# Side-chain substitutions in a minibinder against a *Methylibium* protein

The target was a methyltransferase domain-containing protein from *Methylibium* sp.

Target sequence: MVAALKGLGLKDRAMHPYDHFWDLRLGISTFGYHPAVGMADHPNFRVHYTPVPYSILFRILSHIGLAANDVFVDLGCGLGRTVFSAAWLGAKRAIGVEIEGSLVEQADRNRAKDRWRDRNVEFVCQSAESYAHAETTVIFMFHPFGEGTMTSVIRGLDQTLAQKPRRLRIAYLNPVHSRVLDASEQLVRIDHWPAQRHILSRNSRYDVGFWAAGGNADLAGVSHFSAAI

Starting binder sequence: DEREEYREILREYVEDFFENFGDDYEDDDDFGDDDLEDFLDFREAFFDLLDDDIDLLIEIVRRYAQYPHLREFARDLLVLLETLRDIDR

Computed backbone of the complex, before any changes:
């Protein structure tokens, strides 16, 4: 299969070696293409599964200061790359929310492996606006859904913050609906990374927006990897 | 055996970068022809250093992180090298 795909000039679907390294290191498989044919009738749906590259993911998680007390949630998690990465980096809990049942099933096969089956990783098959953020302290999103769904998510989040005030941070990759977050009375935009335009860059083609609640915008968290640079 | 798999993935990573690099280095004002020659020599020595002196390899790669056009590559490579060093220890 792989050799035949390379012979047909389909190498742009091949996993980047950096991502291959980290899938191997974590003992999971997060490479995949999921065409949107079965999802055509879903409003605001994504066209296909495209995981965030590990390199920019680690920089994002370092920047928001992911730490041992965090409950991490990825809204639209696909095969769970971000969720496994957050758990690997020491989050208290890491939860993936994904509406597409076939992706959740594949993510659960990764979680069922011996390395992970007793770890702090969960996958929930549901819509993002239905997820109750009662304990959430870090939210990751990679352009997961449209403005209407985003409005419902942020409204629900504001309610959970009112019920249980706490420090919370959001990283939003390709933040096309950032105005919904900017309009929240609970959230403050604390940083913005512009998309990389450097010709040698392979990691970020999208802006990243960062928001916080709970007053403290301390982004000087500890990363296992940022200290090396 | 797993160590060899990491080594082969690193080779693919480094070679992929160099396959695309030769078209782009002229965009770095501080990266001249001598720097290019040194960087290509580094490419040739990479796996010997990986086997013989990973700490030196890490120091060399850290210097390349100071060039804007190489910073992303060098930072990402440092993460991989440091991870591999930690696995070996």
């Amino acid at each position: 299969m792989v050799a035949a795909l390379k012979g047909l000039g389909l190498k742009d679907r091949a996993m980047h070696p950096y991502d291959h390294f980290w899938d191997l290191r974590l003992g999971i498989s997060t490479f995949g293409y999921h065409p949107a044919v079965g999802m055509a009738d879903h409003p605001n749906f994504r066209v296909h599964y495209t995981p965030v590259p590990y390199s920019i993911l680690f920089r994002i998680l370092s920047h928001i200061g992911l730490a041992a007390n965090d409950v991490f949630v990825d809204l639209g998690c696909g095969l769970g790359r971000t969720v496994f990465s957050a758990a690997w980096l020491g989050a208290k809990r890491a939860i993936g929310v994904e509406i597409e049942g076939s992706l959740v099933e594949q993510a659960d096969r990764n979680r069922a492996k011996d390395r992970w089956r007793d770890r702090n990783v969960e996958f929930v098959c549901q819509s993002a606006e239905s997820y109750a953020h009662a304990e959430t302290t870090v939210i990751f999103m990679f352009h997961p859904f449209g403005e209407g769904t985003m409005t419902s998510v942020i409204r629900g989040l504001d309610q959970t913050l009112a019920q249980k005030p706490r420090r919370l941070r959001i990283a939003y990759l390709n933040p096309v609906h950032s105005r919904v977050l900017d309009a929240s009375e609970q959230l403050v935009r604390i940083d913005h990374w512009p998309a990389q335009r450097h010709i040698l860059s392979r990691n970020s083609r999208y802006d990243v927006g960062f928001w916080a609640a709970g007053g403290n915008a301390d982004l000087a968290g500890v990363s296992h990897f940022s200290a090396a640079i | 055996d797993e160590r060899e798999e990491y080594r082969e993935i690193l080779r693919e990573y480094v070679e992929d970068f160099f396959e695309n690099f030769g078209d782009d280095y002229e965009d770095d004002d501080d990266f001249g022809d001598d720097d290019l020659e040194d960087f290509l020599d580094f490419r040739e020595a990479f796996f010997d250093l990986l086997d013989d002196d990973i700490d030196l390899l890490i120091e060399i790669v850290r210097r390349y992180a100071q060039y804007p056009h190489l910073r992303e590559f060098a930072r990402d490579l440092l993460v991989l090298l440091e991870t591999l060093r930690d696995i070996d220890r």

All structures and outcomes below were computed rather than measured, and real binding may differ.

## The binder's first and fourth helices

The first mutant carried arginine in place of His69, which grazed target Leu200, and proline in place of Leu80, which lay against target Tyr18, Phe21 and Trp22. Predicted binding fell sharply, and no reliable pose emerged. Proline probably disrupted the fourth helix, although its effect could not be separated from that of arginine.

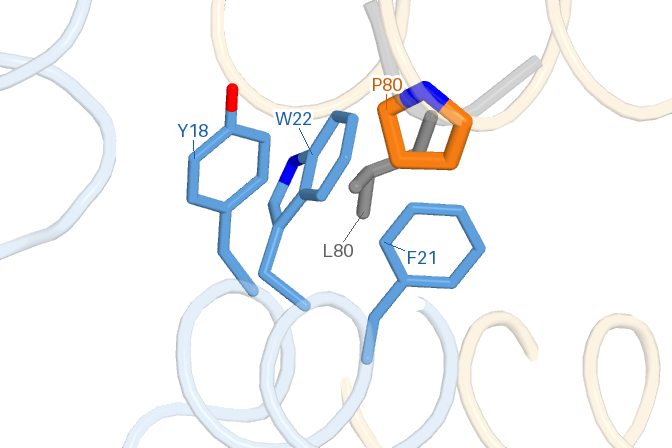
Proline in place of Leu80 near target Tyr18, Phe21 and Trp22, with the old side chain gray, the new one orange and target residues blue. The close-ups each come from a single predicted structure, whose polar contacts are dashed; only those that persist from model to model count as bonds in the text.

Alanine was next put in place of Tyr13, a first-helix residue resting on target His16, Pro17 and Tyr18. This mutant was predicted to engage the target far less strongly than the starting design. Its placement was uncertain, presumably because a methyl group could not cover the surface that the ring had covered.

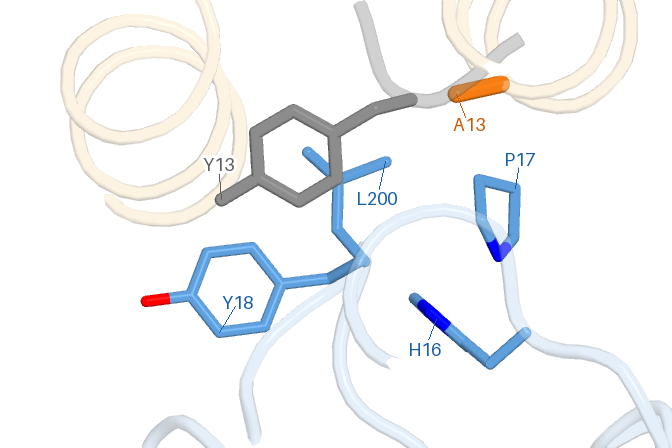
Alanine in place of Tyr13, near target His16, Pro17 and Tyr18.

With tryptophan in place of Phe17, which only brushed target Leu200, the design became a weaker binder in the prediction. The model could not position it with confidence, suggesting that the larger ring fitted poorly beside this target loop.

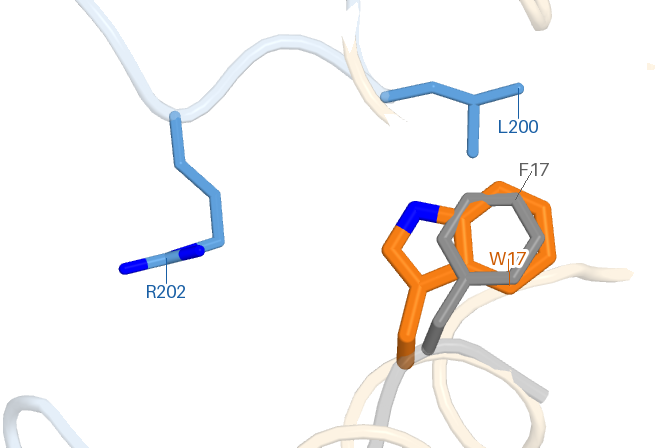
Tryptophan in place of Phe17, near target Leu200 and Arg202.

Another mutant had tyrosine in place of Asp24, which touched target Ile199, and phenylalanine in place of Val79, which touched target Trp22. It was predicted to outperform the starting design and became the best design so far. Tyr24 reached target Leu200 as well as Ile199, while Phe79 spanned target Trp22, Phe58 and Trp88. The binder's Asp76 also gained a backbone hydrogen bond with target Tyr18. Both rings plausibly buried more nonpolar surface, but neither was tested alone.

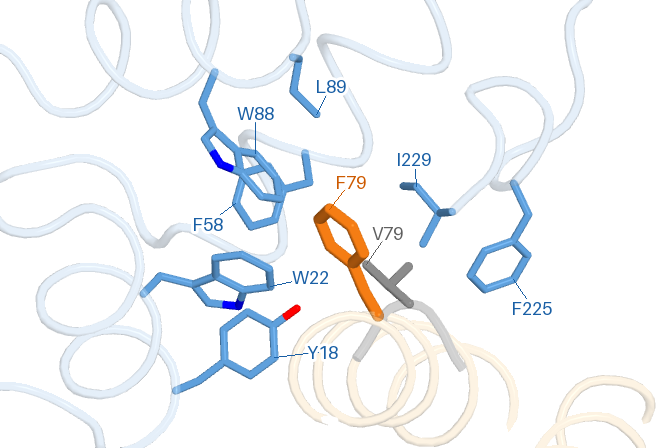
Phenylalanine in place of Val79, near target Trp22, Phe58 and Trp88.

## Aromatic and acidic positions on the binding face

Valine was introduced in place of Tyr6, which lay against target Phe21, Leu24 and Arg25, together with glutamine in place of Glu72, which formed a salt bridge with target Arg59 and hydrogen bonds with Ser201 and Asn203. Modelled binding dropped steeply, leaving no dependable pose. The loss of the ring, the charge or both may have been responsible.

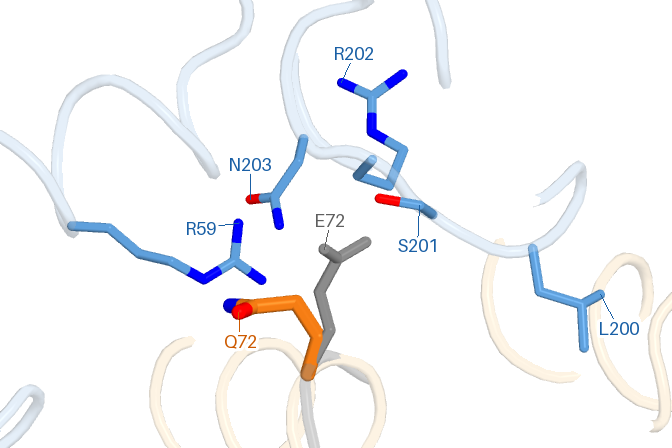
Glutamine in place of Glu72, overlaid on the earlier design's pose near target Arg59, Ser201 and Asn203.

The next mutant had tryptophan in place of Tyr13, then touching target His16 and Tyr18, and tyrosine in place of Phe17, which rested on target Leu200. It was expected to bind much less strongly than the best design so far. No convincing arrangement was found, perhaps because these neighbouring positions could not accommodate the added bulk.

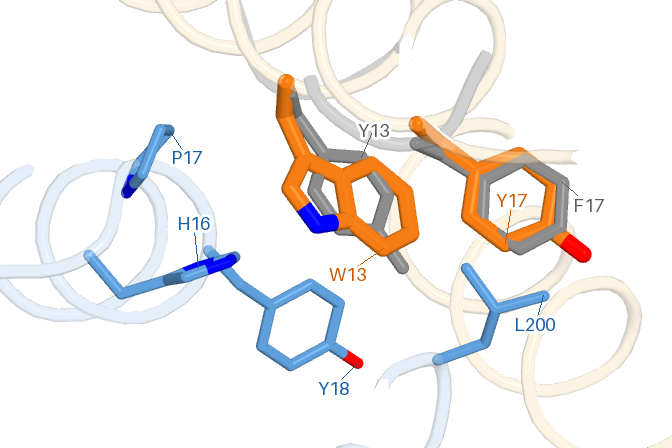
Tryptophan in place of Tyr13 and tyrosine in place of Phe17, overlaid on the earlier pose near target His16, Tyr18 and Leu200.

Leucine in place of Tyr6, the ring against target Phe21, Leu24 and Arg25, was paired with arginine in place of Asp76, which contacted target Tyr18 and formed a salt bridge with Arg59. The result was a far weaker predicted binder with no settled pose. Repulsion from target Arg59 was a likely cause, though the lost ring may also have mattered.

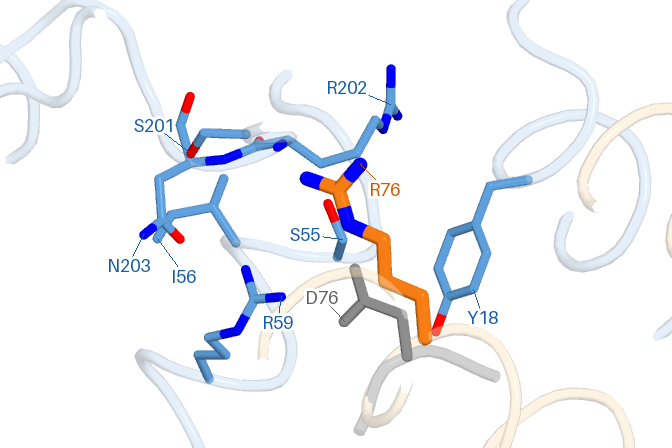
Arginine in place of Asp76, overlaid on the earlier pose near target Tyr18, Ser55 and Arg59.

A further mutant carried aspartate in place of Glu72, the partner of target Arg59, Ser201 and Asn203, and leucine in place of Phe79, which met target Trp22, Phe58 and Trp88. It roughly matched the best design so far in predicted binding and was not retained. Asp72 merely lay against target Arg59, Leu79 no longer reached target Trp88, and the binder's Ile87 lost target Arg25. These losses did not explain the even result, though keeping an acid and a nonpolar side chain may have sufficed.

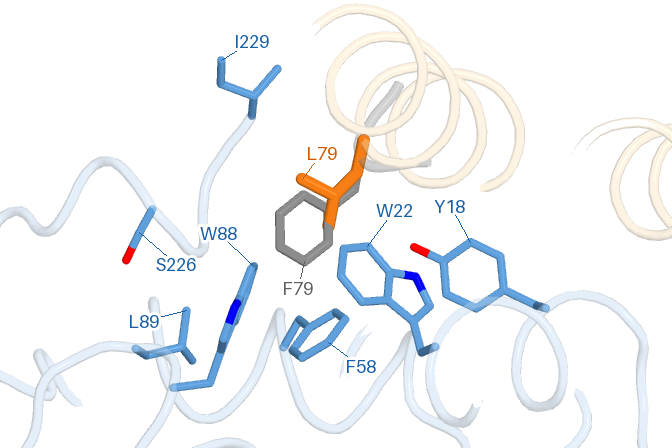
Leucine in place of Phe79, near target Trp22, Phe58 and Trp88.

Lysine was then put in place of Glu12, which touched target Pro17, and tyrosine in place of Phe79, beside target Trp22, Phe58 and Trp88. Computed binding was greatly reduced. Lys12 still touched target Pro17, while Tyr79 lost only target Trp88. Since Leu79 had also lost that contact, a hydroxyl in nonpolar surroundings or the charge reversal seemed a likelier cause.

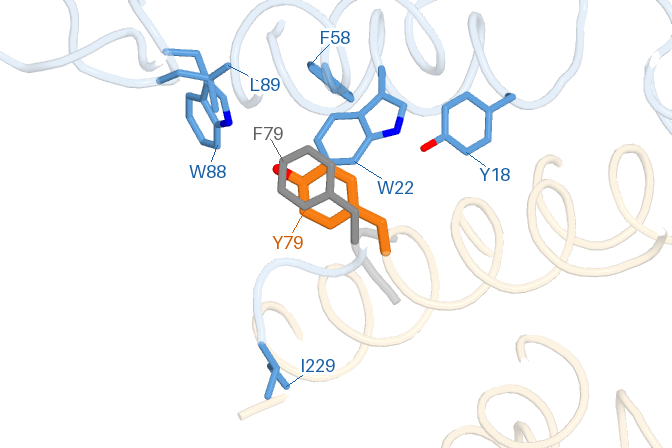
Tyrosine in place of Phe79, near target Trp22, Phe58 and Trp88.

## The rim of the interface and the surroundings of target Arg59

Serine in place of Glu8 and aspartate in place of Arg75 altered residues that had no steady target contact. This mutant was predicted to engage the target more strongly than the best design so far, and both substitutions were carried forward. Ser8 stayed clear of the target, Asp75 lightly touched target Arg59 and Phe225, and the binder's Asp76 gained a hydrogen bond to target Ser55. Exchanging a positive charge for a negative one near target Arg59 may have helped, although the substitutions were not separated.

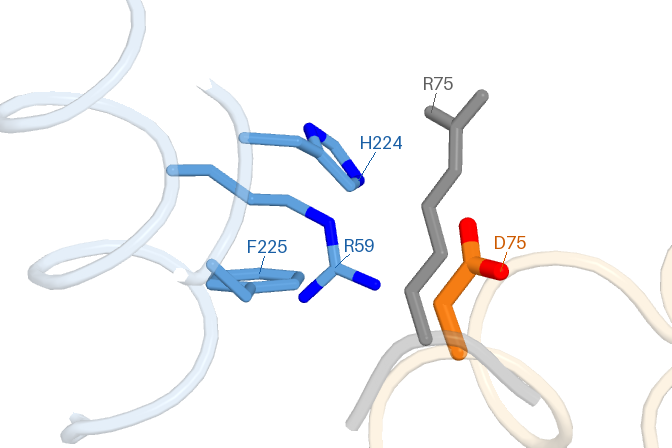
Aspartate in place of Arg75, near target Arg59 and Phe225.

Lysine was placed both in place of Glu72, which hydrogen-bonded with target Arg59 and Ser201, and in place of Leu80, which rested on target Tyr18 and Phe21. This gave a much weaker predicted binder that could not be placed reliably. One lysine probably faced a like charge, and the other would have brought a charge against aromatic rings.

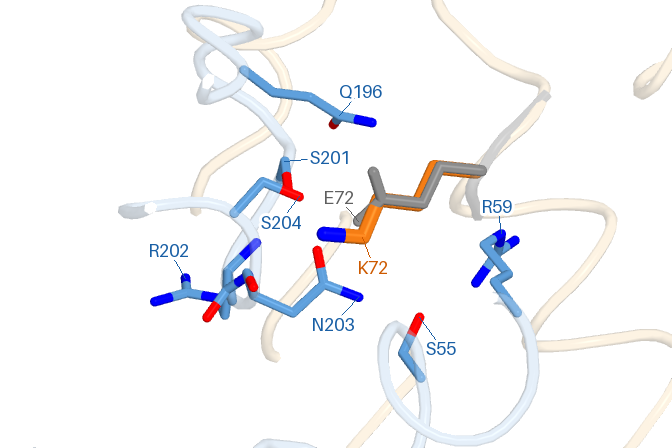
Lysine in place of Glu72, overlaid on the earlier pose near target Arg59, Ser201 and Arg202.

The following mutant had lysine in place of Glu5, which lay on target Leu24, and methionine in place of Glu72, beside target Arg59 and Ser201. In the model it underperformed the best design so far. Lys5 only grazed target Leu24, and Met72 kept the backbone hydrogen bond with target Arg59 and touched His198 but lost Ser201. The binder's Thr83 also lost target Phe21. Removing either acid may have reduced attraction to nearby target arginines.

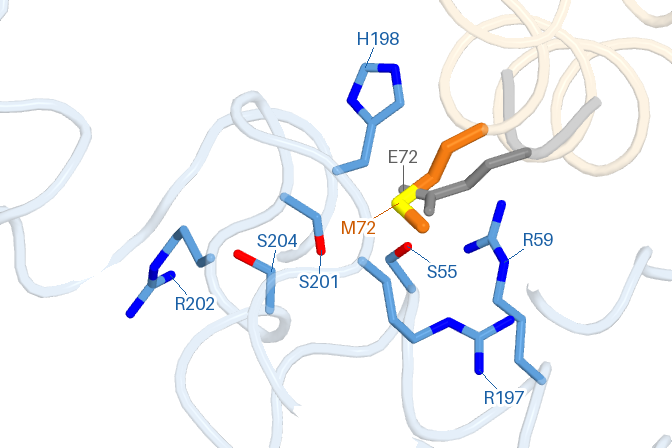
Methionine in place of Glu72, near target Arg59, His198 and Ser201.

## The first helix beside target His16 and Leu200

Phenylalanine was tested alone in place of Tyr13, which contacted target His16, Pro17 and Tyr18. Predicted binding improved, and this mutant became the best design so far. Phe13 kept target His16 and Tyr18 but not Pro17, so added contacts did not explain the gain. The site may have preferred a ring without a hydroxyl that was costly to bury.

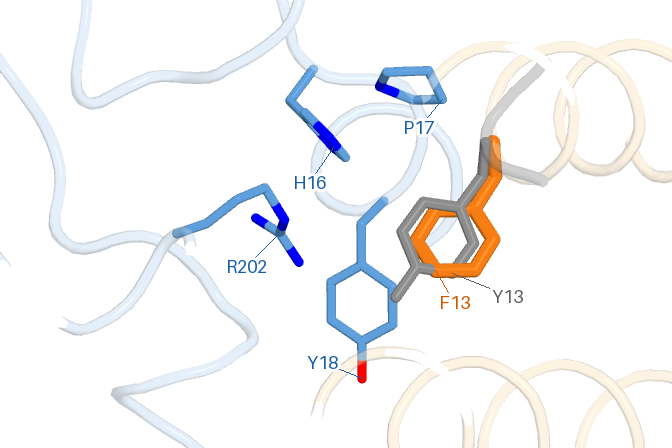
Phenylalanine in place of Tyr13, near target His16, Pro17 and Tyr18.

Glutamate in place of Phe13, against target His16 and Tyr18, was combined with tryptophan in place of Phe17, against target Leu200. The mutant was expected to bind far less strongly than the best design so far, and its pose was unresolved. Tryptophan had already been unfavorable alone, and replacing a nonpolar ring with a charge probably added to the cost.

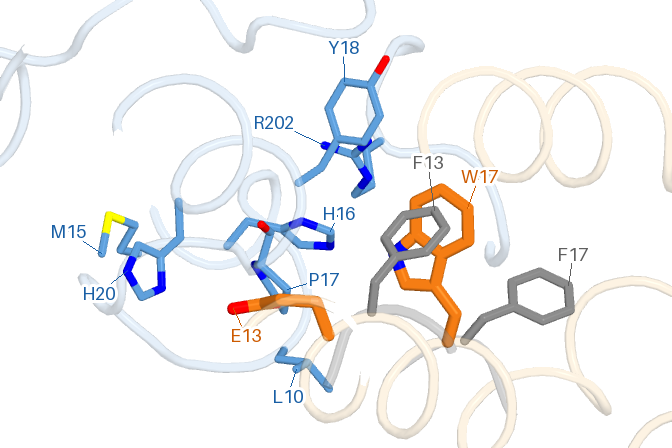
Glutamate in place of Phe13 and tryptophan in place of Phe17, overlaid on the earlier pose near target His16, Pro17 and Tyr18.

Tryptophan in place of Phe17, the neighbour of target Leu200, was also paired with leucine in place of Asp16, which hydrogen-bonded to target His16. The design became a much weaker predicted binder. Its pose shifted, with Leu16 resting on target Pro17, Trp17 on target Leu200, and the binder's Tyr24 losing Leu200. The lost hydrogen bond and larger ring may together have displaced the helix.

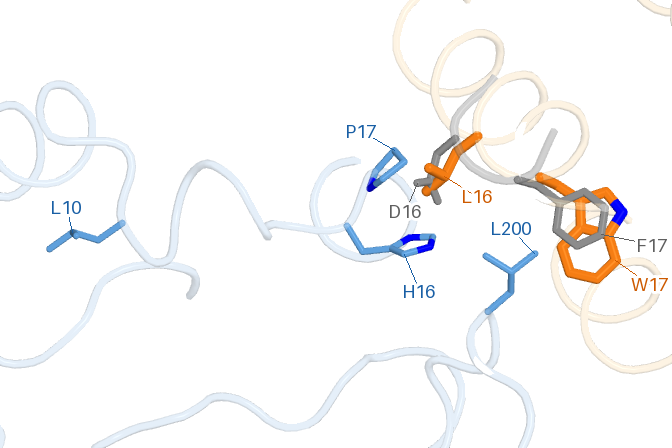
Leucine in place of Asp16 and tryptophan in place of Phe17, near target His16, Pro17 and Leu200.

## What the target favors

The best design overall carried Ser8, Phe13, Tyr24, Asp75 and Phe79. It was predicted to bind far better than the starting design, with a confidently modelled interface.

Final binder sequence: DEREEYRSILREFVEDFFENFGDYYEDDDDFGDDDLEDFLDFREAFFDLLDDDIDLLIEIVRRYAQYPHLREFADDLLFLLETLRDIDR

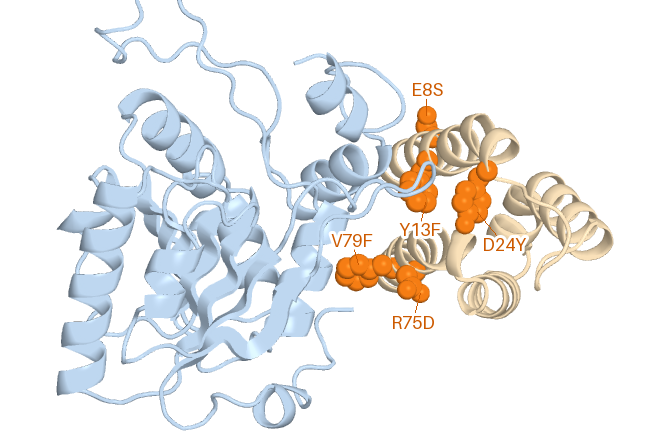
The final complex, with the target pale blue, the binder pale orange and side chains that differ from the start as orange spheres.

The predictions favored nonpolar coverage of the target's helical surface from Pro17 to Arg25, provided by the binder's Tyr6, Ile9, Phe13, Leu80, Thr83 and Ile87. Phenylalanine was the preferred residue tried at position 13. It also suited position 79, against target Trp22, Phe58 and Trp88, where leucine appeared tolerable. The binder's Phe17, Phe21 and Tyr24 covered target Leu200, with Tyr24 also reaching Ile199.

Around target Arg59 and Arg202, the predictions favored acids at binder positions 72, 75 and 76, while the binder's Asp16 supplied a hydrogen bond to target His16. They argued most directly against alanine at position 13 and tryptophan at 17. On the less certain evidence of paired substitutions, they also disfavored positive charges at 72 or 76, removal of the ring at 6, tyrosine at 79, and proline or lysine at 80.